# A nanobody against an extradiol dioxygenase, side chain by side chain

Let's begin with a proline. It sits in a loop of our target, an extradiol dioxygenase from Alphaproteobacteria, between an aspartate and a phenylalanine. It offers a binder both a nonpolar ring to lean on and a backbone carbonyl for hydrogen bonding.

Here is the target: MTDPSGRKSGLKLQFFSFLVPTYEAGIDFFIDVLGFTLIENTKQSETKRWVRVVGPAGGGEILLVVPSTERQTNAIGSQTGGKVGFFLYAEDFSAEYDRLKALGLDFQEAVRNEAYGQVCVFRDPFGNLWDLLGPPS

And here is the starting nanobody: QVQLVESGGGLVQAGGSLRLSCAASGFTFSNPWMYWYRQAPGKEREWVAAIKLSTGSTEYADSVKGRFTISRDNAKNTVYLQMNSLKPEDTAVYYCYVTDFGKYWGQGTQVTVSA

Predicted structure:
Amino acid sequence: MTDPSGRKSGLKLQFFSFLVPTYEAGIDFFIDVLGFTLIENTKQSETKRWVRVVGPAGGGEILLVVPSTERQTNAIGSQTGGKVGFFLYAEDFSAEYDRLKALGLDFQEAVRNEAYGQVCVFRDPFGNLWDLLGPPS
Amino acid sequence: QVQLVESGGGLVQAGGSLRLSCAASGFTFSNPWMYWYRQAPGKEREWVAAIKLSTGSTEYADSVKGRFTISRDNAKNTVYLQMNSLKPEDTAVYYCYVTDFGKYWGQGTQVTVSA
């Protein structure tokens, strides 16, 4: 139930954590490959930084995190257990698909045309699976 | 299909130096980062150094800054870790690691620093 003038939850989803080997490798992928915006890169301590990125069309933020345990190191590239864990929407699917493919991104399948739109799974340099989504063609 | 082979480990006295090598092959990503990690007995594996193969850009853990240098030889697809001013605390198995649309570890090379 939504009454915009009356009541709604005070919660907002702030970030999802994204495990990377180093902050620089993460920034390299998100900014230089995906075209995201680096909105914060602040030292928290000698060993930790607060690194936030967001898509150029807005949307949810990603907080880059580096591992501090063996379990976390082993989760790089597989933090969703091998499922597609990340989803990008592109209004111009063909343009973004062509751009990402030209940058050498590892598309796992031919483009699919589903009732809800265009879809193609790709693997990022760390090993995670992503859907690139677009409108129906 | 990525293969990583480390070498150069051994026993050295405190204050000494060693150079580790990691020979790599089978990359499919044009701009991979390569990394050194280490694991001391009873401890978590920890990151030590990283290098972006295309640019030579480097990053280091604070515990090794000024003592360790990561470098590359593009012609040989080999990454090096020069370890100077070694301390007993540097005793560990050292692993080469790469992300290339997946994660690939070498088998490790033992470094032992005696007091």
């Amino acid at each position: 139930m939504t009454d915009p003038s009356g009541r709604k939850s005070g919660l907002k989803l702030q970030f999802f954590s994204f495990l990377v080997p180093t902050y620089e490798a993460g920034i390299d992928f998100f900014i230089d490959v995906l075209g995201f915006t680096l909105i914060e890169n602040t030292k928290q301590s000698e060993t930790k930084r607060w690194v936030r990125v967001v898509g150029p069309a807005g949307g949810g933020e990603i907080l880059l995190v580096v591992p501090s345990t063996e379990r976390q190191t082993n989760a790089i590239g597989s933090q969703t257990g091998g499922k597609v864990g990340f989803f990008l929407y592109a209004e111009d699917f063909s343009a973004e698909y062509d751009r990402l493919k030209a940058l050498g991104l590892d598309f796992q399948e031919a483009v699919r045309n589903e009732a809800y739109g265009q879809v193609c799974v790709f693997r990022d340099p760390f090993g995670n699976l992503w859907d690139l989504l677009g409108p129906p063609s | 299909q990525v293969q990583l082979v480390e070498s150069g480990g051994g026993l050295v006295q405190a204050g000494g130096s060693l150079r580790l090598s990691c020979a790599a092959s089978g990359f499919t990503f044009s701009n991979p980062w390569m990394y050194w990690y280490r694991q001391a007995p009873g401890k978590e594996r920890e990151w030590v150094a990283a290098i972006k193969l295309s640019t030579g850009s480097t990053e280091y853990a604070d515990s090794v800054k000024g003592r360790f240098t990561i470098s590359r030889d593009n012609a040989k697809n080999t990454v090096y870790l020069q370890m100077n001013s070694l301390k007993p605390e540097d005793t560990a198995v050292y692993y080469c690691y790469v992300t290339d649309f997946g994660k690939y570890w070498g088998q490790g090379t033992q470094v032992t620093v005696s007091a």

Every structure here is predicted, and every effect reflects a computed assessment of the interface, with nothing measured. Residues are numbered sequentially along each chain, without an antibody numbering scheme.

Our proline is the target's P125. In the starting model, the binder's F29 in CDR1 and F101 in CDR3 both rest against it. Other binder aromatics cover the target's P21, T22, E24 and A25, while framework residues meet its helix around E70 and T73. We change only the binder, comparing each variant with the parent sequence, meaning the best design so far.

## The D28 helix and its neighboring loops

We start with W33Y/D100W. In CDR1, W33 lies against the target's E24 and A25, while D100 in CDR3 only grazes P125. The variant ranks far lower, and no reliable binding pose emerges. Shrinking one ring may remove packing and adding another may crowd CDR3, but we cannot separate the two.

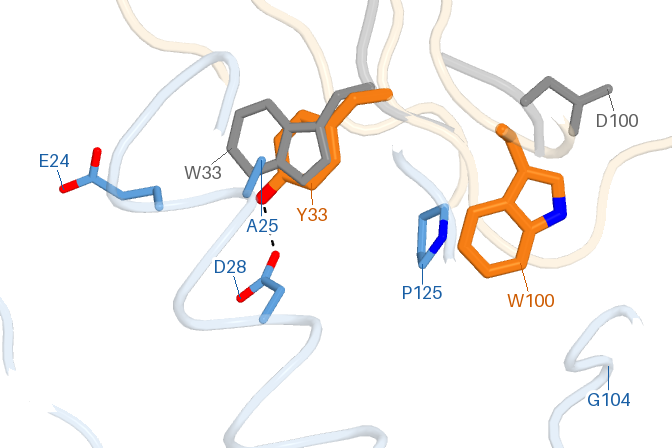
W33Y/D100W, with old side chains in gray, new ones in orange, and target residues including E24, A25, D28 and P125 in blue. Throughout, dashed lines are the polar contacts of just the one model drawn; the description keeps to bonds found in a majority of the models.

Next comes Y35S/K52R/G102P. Y35 in CDR1 covers the target's P21 and T22, K52 in CDR2 forms a salt bridge with D28, and G102 in CDR3 skims the P125 loop. The calculation strongly disfavors this combination and cannot place the binder with confidence. Proline restricts the backbone and lacks an amide hydrogen, which makes it a suspect, though either companion change could be responsible.

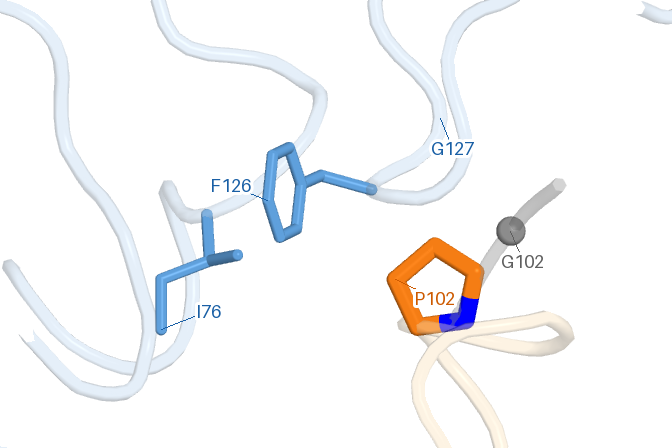
G102P, laid onto the parent's pose, beside target residues I76, F126 and G127.

What about K52R/D100Q? This keeps a positive charge opposite the target's D28 and neutralizes the aspartate that brushes P125. It ranks far lower, again without a dependable pose. Arginine may fit that salt bridge poorly, or the binder's D100 may help shape CDR3; neither change is tested alone.

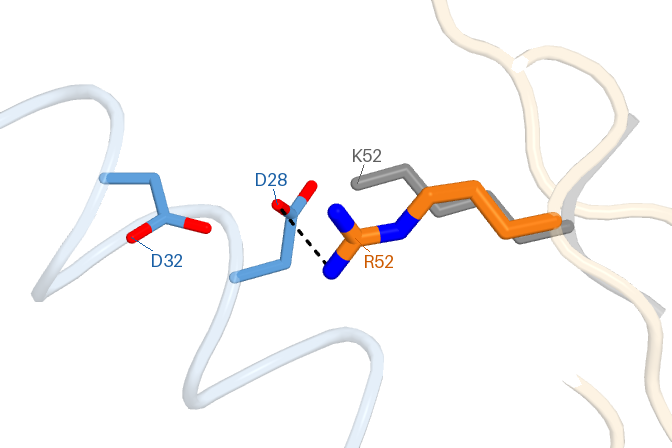
K52R with the target's D28 and D32.

Y35M/Y97S/F101I replaces three aromatics. Y35 touches the target's P21 and T22, Y97 in CDR3 also touches P21, and F101 spreads across L105, D106, R123, D124 and P125. The result is heavily disfavored by the calculation. There is no trustworthy pose to inspect, but losing so much ring surface plausibly undermines both patches.

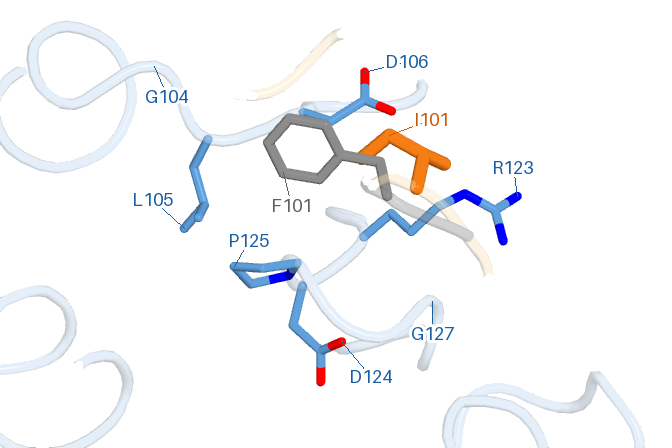
F101I, superimposed on the parent's pose, with target residues including L105, D106, R123 and P125.

Now take F29S/W33Y, both in CDR1, where F29 leans on the target's P125 and W33 on E24 and A25. This variant ranks lower. The new serine has no steady partner, and the tyrosine keeps A25 but trades E24 for packing and a hydrogen bond with D28. That bond apparently does not repay the lost packing.

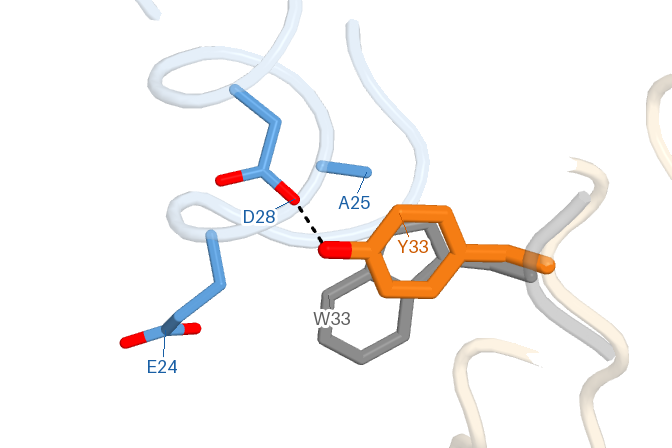
W33Y beside the target's E24, A25 and D28.

## Around the two prolines, P125 and P21

Still working from the starting design, we try F29Y/F101S. Both phenylalanines touch the target's P125, and F101 also reaches L105, D106, R123 and D124. The pair ranks higher and becomes the parent sequence.

The binder's Y29 now spans the target's L105 and P125, and its S101 hydrogen-bonds to D106. Its S30 also gains hydrogen bonding to the backbone of the target's L103, and its K52 packs against D28. Perhaps CDR1 settles closer as position 101 shrinks, but the credit belongs to the pair.

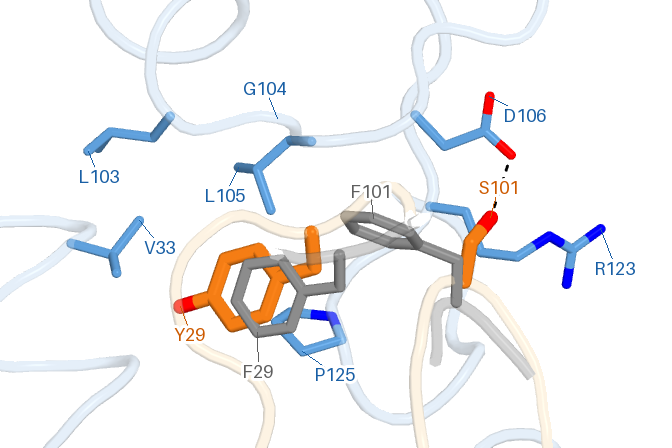
F29Y/F101S with target residues including L103, L105, D106 and P125.

Y97F removes just a hydroxyl from the CDR3 ring that rests on the target's P21. It is strongly favored by the calculation, and we carry it forward.

The ring still sits on P21. Nearby, the binder's G102 gains a backbone hydrogen bond with the target's P125, while the binder's T99 and K103 lose bonds to P125 and S78, respectively. A likely explanation is that the hydroxyl was being buried without a good partner, a cost that phenylalanine avoids.

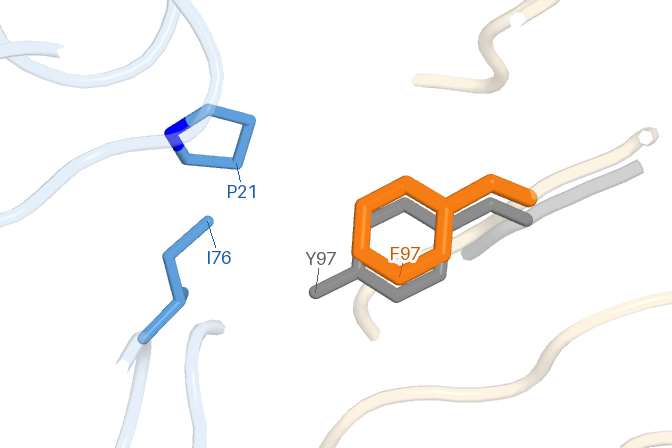
Y97F next to the target's P21 and I76.

Consider T28I/Y35R/E59D. T28 in CDR1 hardly reaches the target's L103 and G104, Y35 covers P21 and T22, and E59 in CDR2 lies against the similarly charged E24. This variant falls far lower in the ranking, with no credible pose. Burying arginine's charge against a proline could be costly, although the other changes cloud that inference.

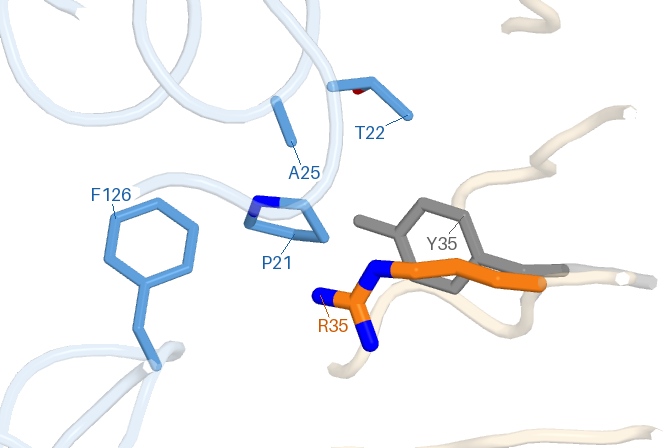
Y35R among the target's P21, T22, A25 and F126.

Now we take Y35M alone, replacing that same ring over the target's P21 and T22. The ranking is essentially unchanged, so tyrosine stays. Methionine keeps both contacts, and the binder's Y29 and K103 pick up the target's V33 and N74, respectively. Position 35 seems not to need a ring, which suggests that the earlier Y35M/Y97S/F101I result owed more to its other changes.

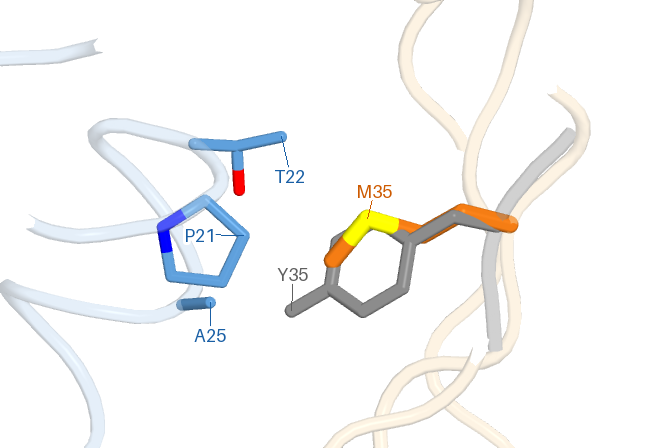
Y35M with the target's P21, T22 and A25.

## The CDR3 footprint and the edge at E24

E59T/S101F/K103Q involves three separate patches. E59 faces the target's E24; S101 now touches D106 and R123 and bonds to the backbone of P125; and K103 in CDR3 bonds to the backbone of T73, N74 and I76. The calculation favors this variant, making it our parent sequence.

Threonine hydrogen-bonds to the target's E24, replacing a likely repulsion. The restored phenylalanine regains its broad contact, and glutamine keeps lysine's backbone partners without carrying a charge. The binder's G102 gains a backbone bond with the target's F126, while CDR1 gives up its packing on L105 and its bonds to L103. Any of the three changes could contribute.

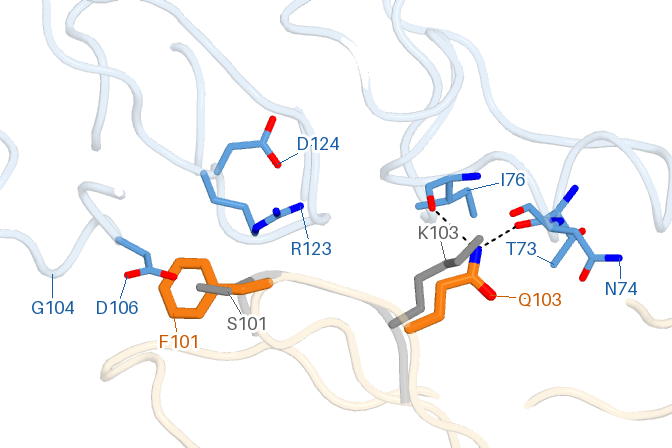
S101F/K103Q with target residues including T73, N74, I76, D106 and R123.

With F101I, we exchange the ring spanning the target's L105, D106 and R123 through P125 for a branched hydrophobic side chain. This ranks far lower. Isoleucine retains only D106 and R123 and loses the backbone bond with P125, and the binder's W33 loses a hydrogen bond to the target's D28. Since even serine can keep that backbone bond, I suspect that branching near the main chain matters as well as lost surface.

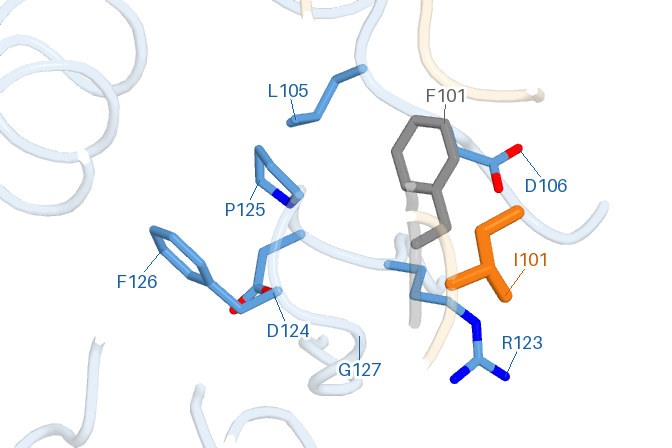
F101I against target residues including L105, D106, R123, D124 and P125.

In T59N/T99F, one threonine hydrogen-bonds to the target's E24, and the other, in CDR3, touches F126. Replacing them is disfavored by the calculation. Asparagine stays against E24 but loses the bond. Phenylalanine reaches P21, I76 and F126, yet the binder's F97 comes off the target's P21 and its Y35 comes off T22. The new ring may simply displace useful neighbors.

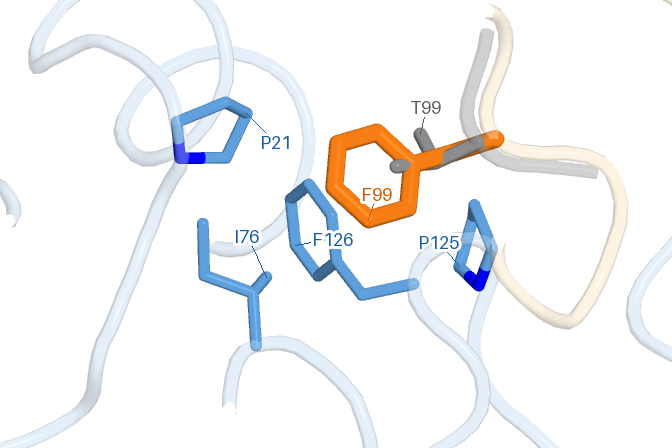
T99F amid the target's P21, I76, P125 and F126.

N31L/T99R changes a CDR1 residue that just brushes the target's L103, along with the same threonine against F126. The variant ranks much lower, and its pose is too uncertain to read. Crowding at position 99 would fit both arginine and phenylalanine, though each arrives with a second change.

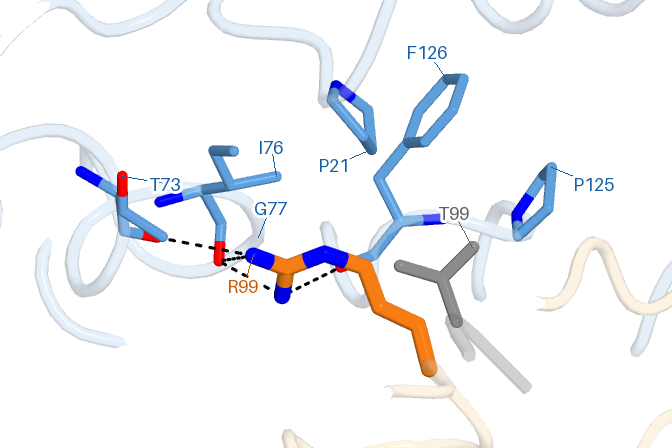
T99R with target residues including P21, T73, I76 and F126.

## The CDR1 contacts and the backbone from T73 to I76

Next is Y35V/Q103N, shortening both the side chain over the target's P21 and T22 and the one bonded to its T73, N74 and I76 backbone. This ranks below the parent sequence. Valine reaches only T22, and asparagine only I76. The binder's G102 also loses its bond with the target's F126. Insufficient reach is a reasonable reading, and new framework contacts with the target's P21 and S68 do not appear to compensate.

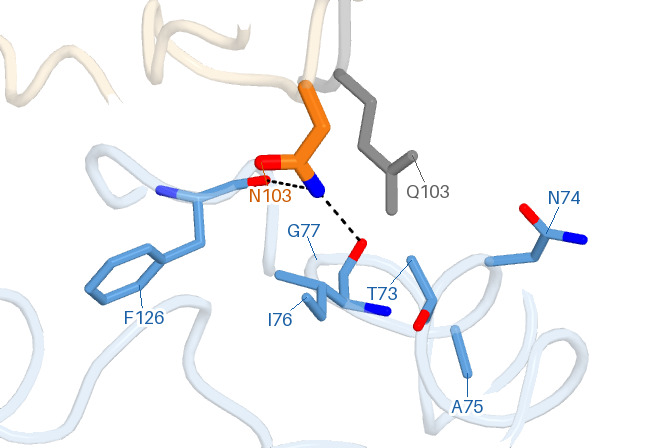
Q103N beside the target's T73 through G77 and F126.

S30G removes a small CDR1 side chain that now only grazes the target's L103. The calculation has no real preference, and we keep serine. Glycine makes no lasting contact, consistent with this position being peripheral in the current pose.

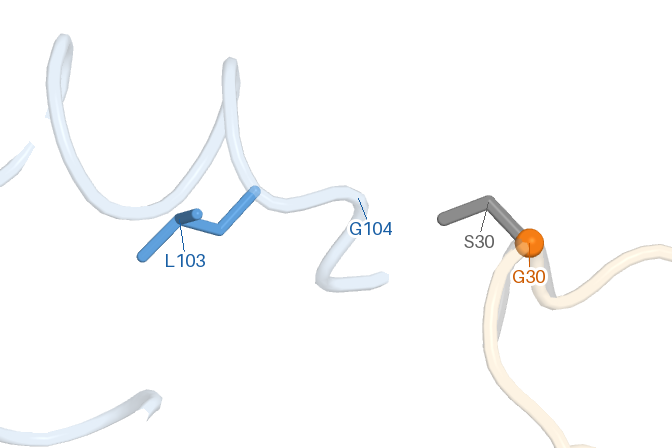
S30G near the target's L103 and G104.

What happens with F101S/Q103R? Here F101 covers the patch from the target's L105 across to P125, and Q103 holds the backbone of T73, N74 and I76. The pair is disfavored by the calculation.

Serine keeps just R123 and the backbone bond with P125, while arginine exchanges the T73 bond for one to S78. The binder's Y29 regains the target's L105, but its W33 and G102 lose their bonds to D28 and F126. Serine at 101 belonged to a favored pair earlier, so its effect may depend on context, or arginine may bear the cost here.

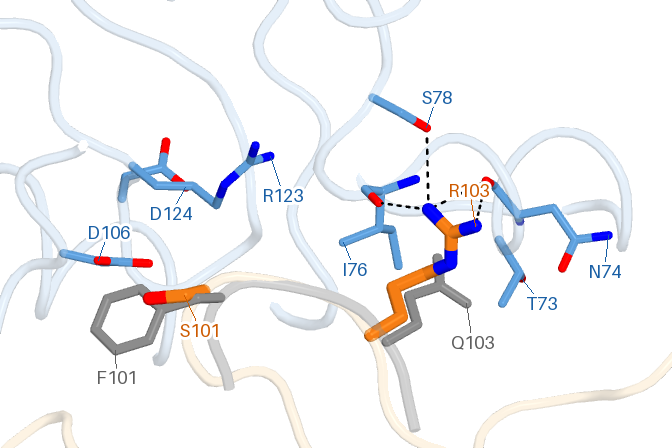
F101S/Q103R with target residues including N74, I76, S78, D106 and R123.

Y35W enlarges the ring lying over the target's P21 and T22. It ranks about level with the parent sequence, which we retain. Tryptophan keeps both contacts, adds A25 and hydrogen-bonds to T22, while the binder's Q103 loses its packing on the target's N74. The contacts alone don't explain why these additions bring no gain.

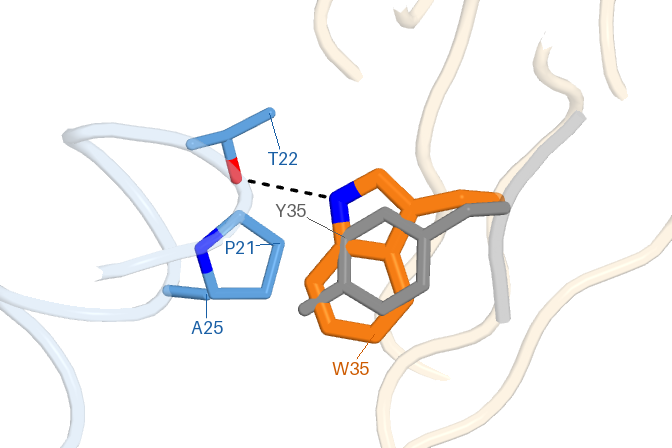
Y35W with the target's P21, T22 and A25.

## The whole interface

The best design carries F29Y/E59T/Y97F/K103Q, with position 101 back at phenylalanine. It ranks far higher than the start, and its interface is predicted with confidence.

Its sequence is: QVQLVESGGGLVQAGGSLRLSCAASGFTYSNPWMYWYRQAPGKEREWVAAIKLSTGSTTYADSVKGRFTISRDNAKNTVYLQMNSLKPEDTAVYYCFVTDFGQYWGQGTQVTVSA

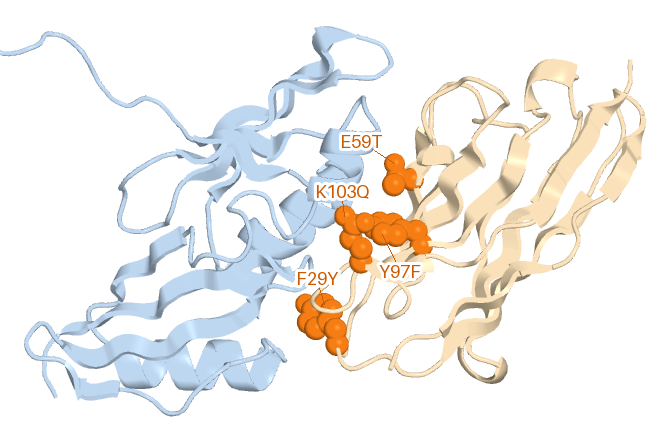
The final complex, with the target in pale blue, the binder in pale orange, and side chains that differ from the start as orange spheres.

So what does this target want from a binder? The predictions favor a nonpolar ring at each proline: the binder's F97 on the target's P21, and its F101 across the P125 patch. Single changes support both, with tyrosine at 97 and isoleucine at 101 ranking far lower.

Around those rings, the predictions favor neutral hydrogen-bonding groups of suitable reach, although this evidence comes from combined changes. The binder's Q103 meets the target's backbone at T73, N74 and I76, and its T59 meets E24. The favored design also keeps the binder's Y29 on the target's P125, its W33 and K52 at D28, and its G102 against the backbone of F126.

Binder position 35 accepts a sizable, largely nonpolar side chain, whether tyrosine, methionine or tryptophan. Variants with short or charged residues there, or bulky ones at 99, are disfavored, always in company with other changes. Above all, avoid adding contacts for their own sake: the predictions favor side chains that fit while leaving their neighbors' packing and CDR3's backbone bonds intact.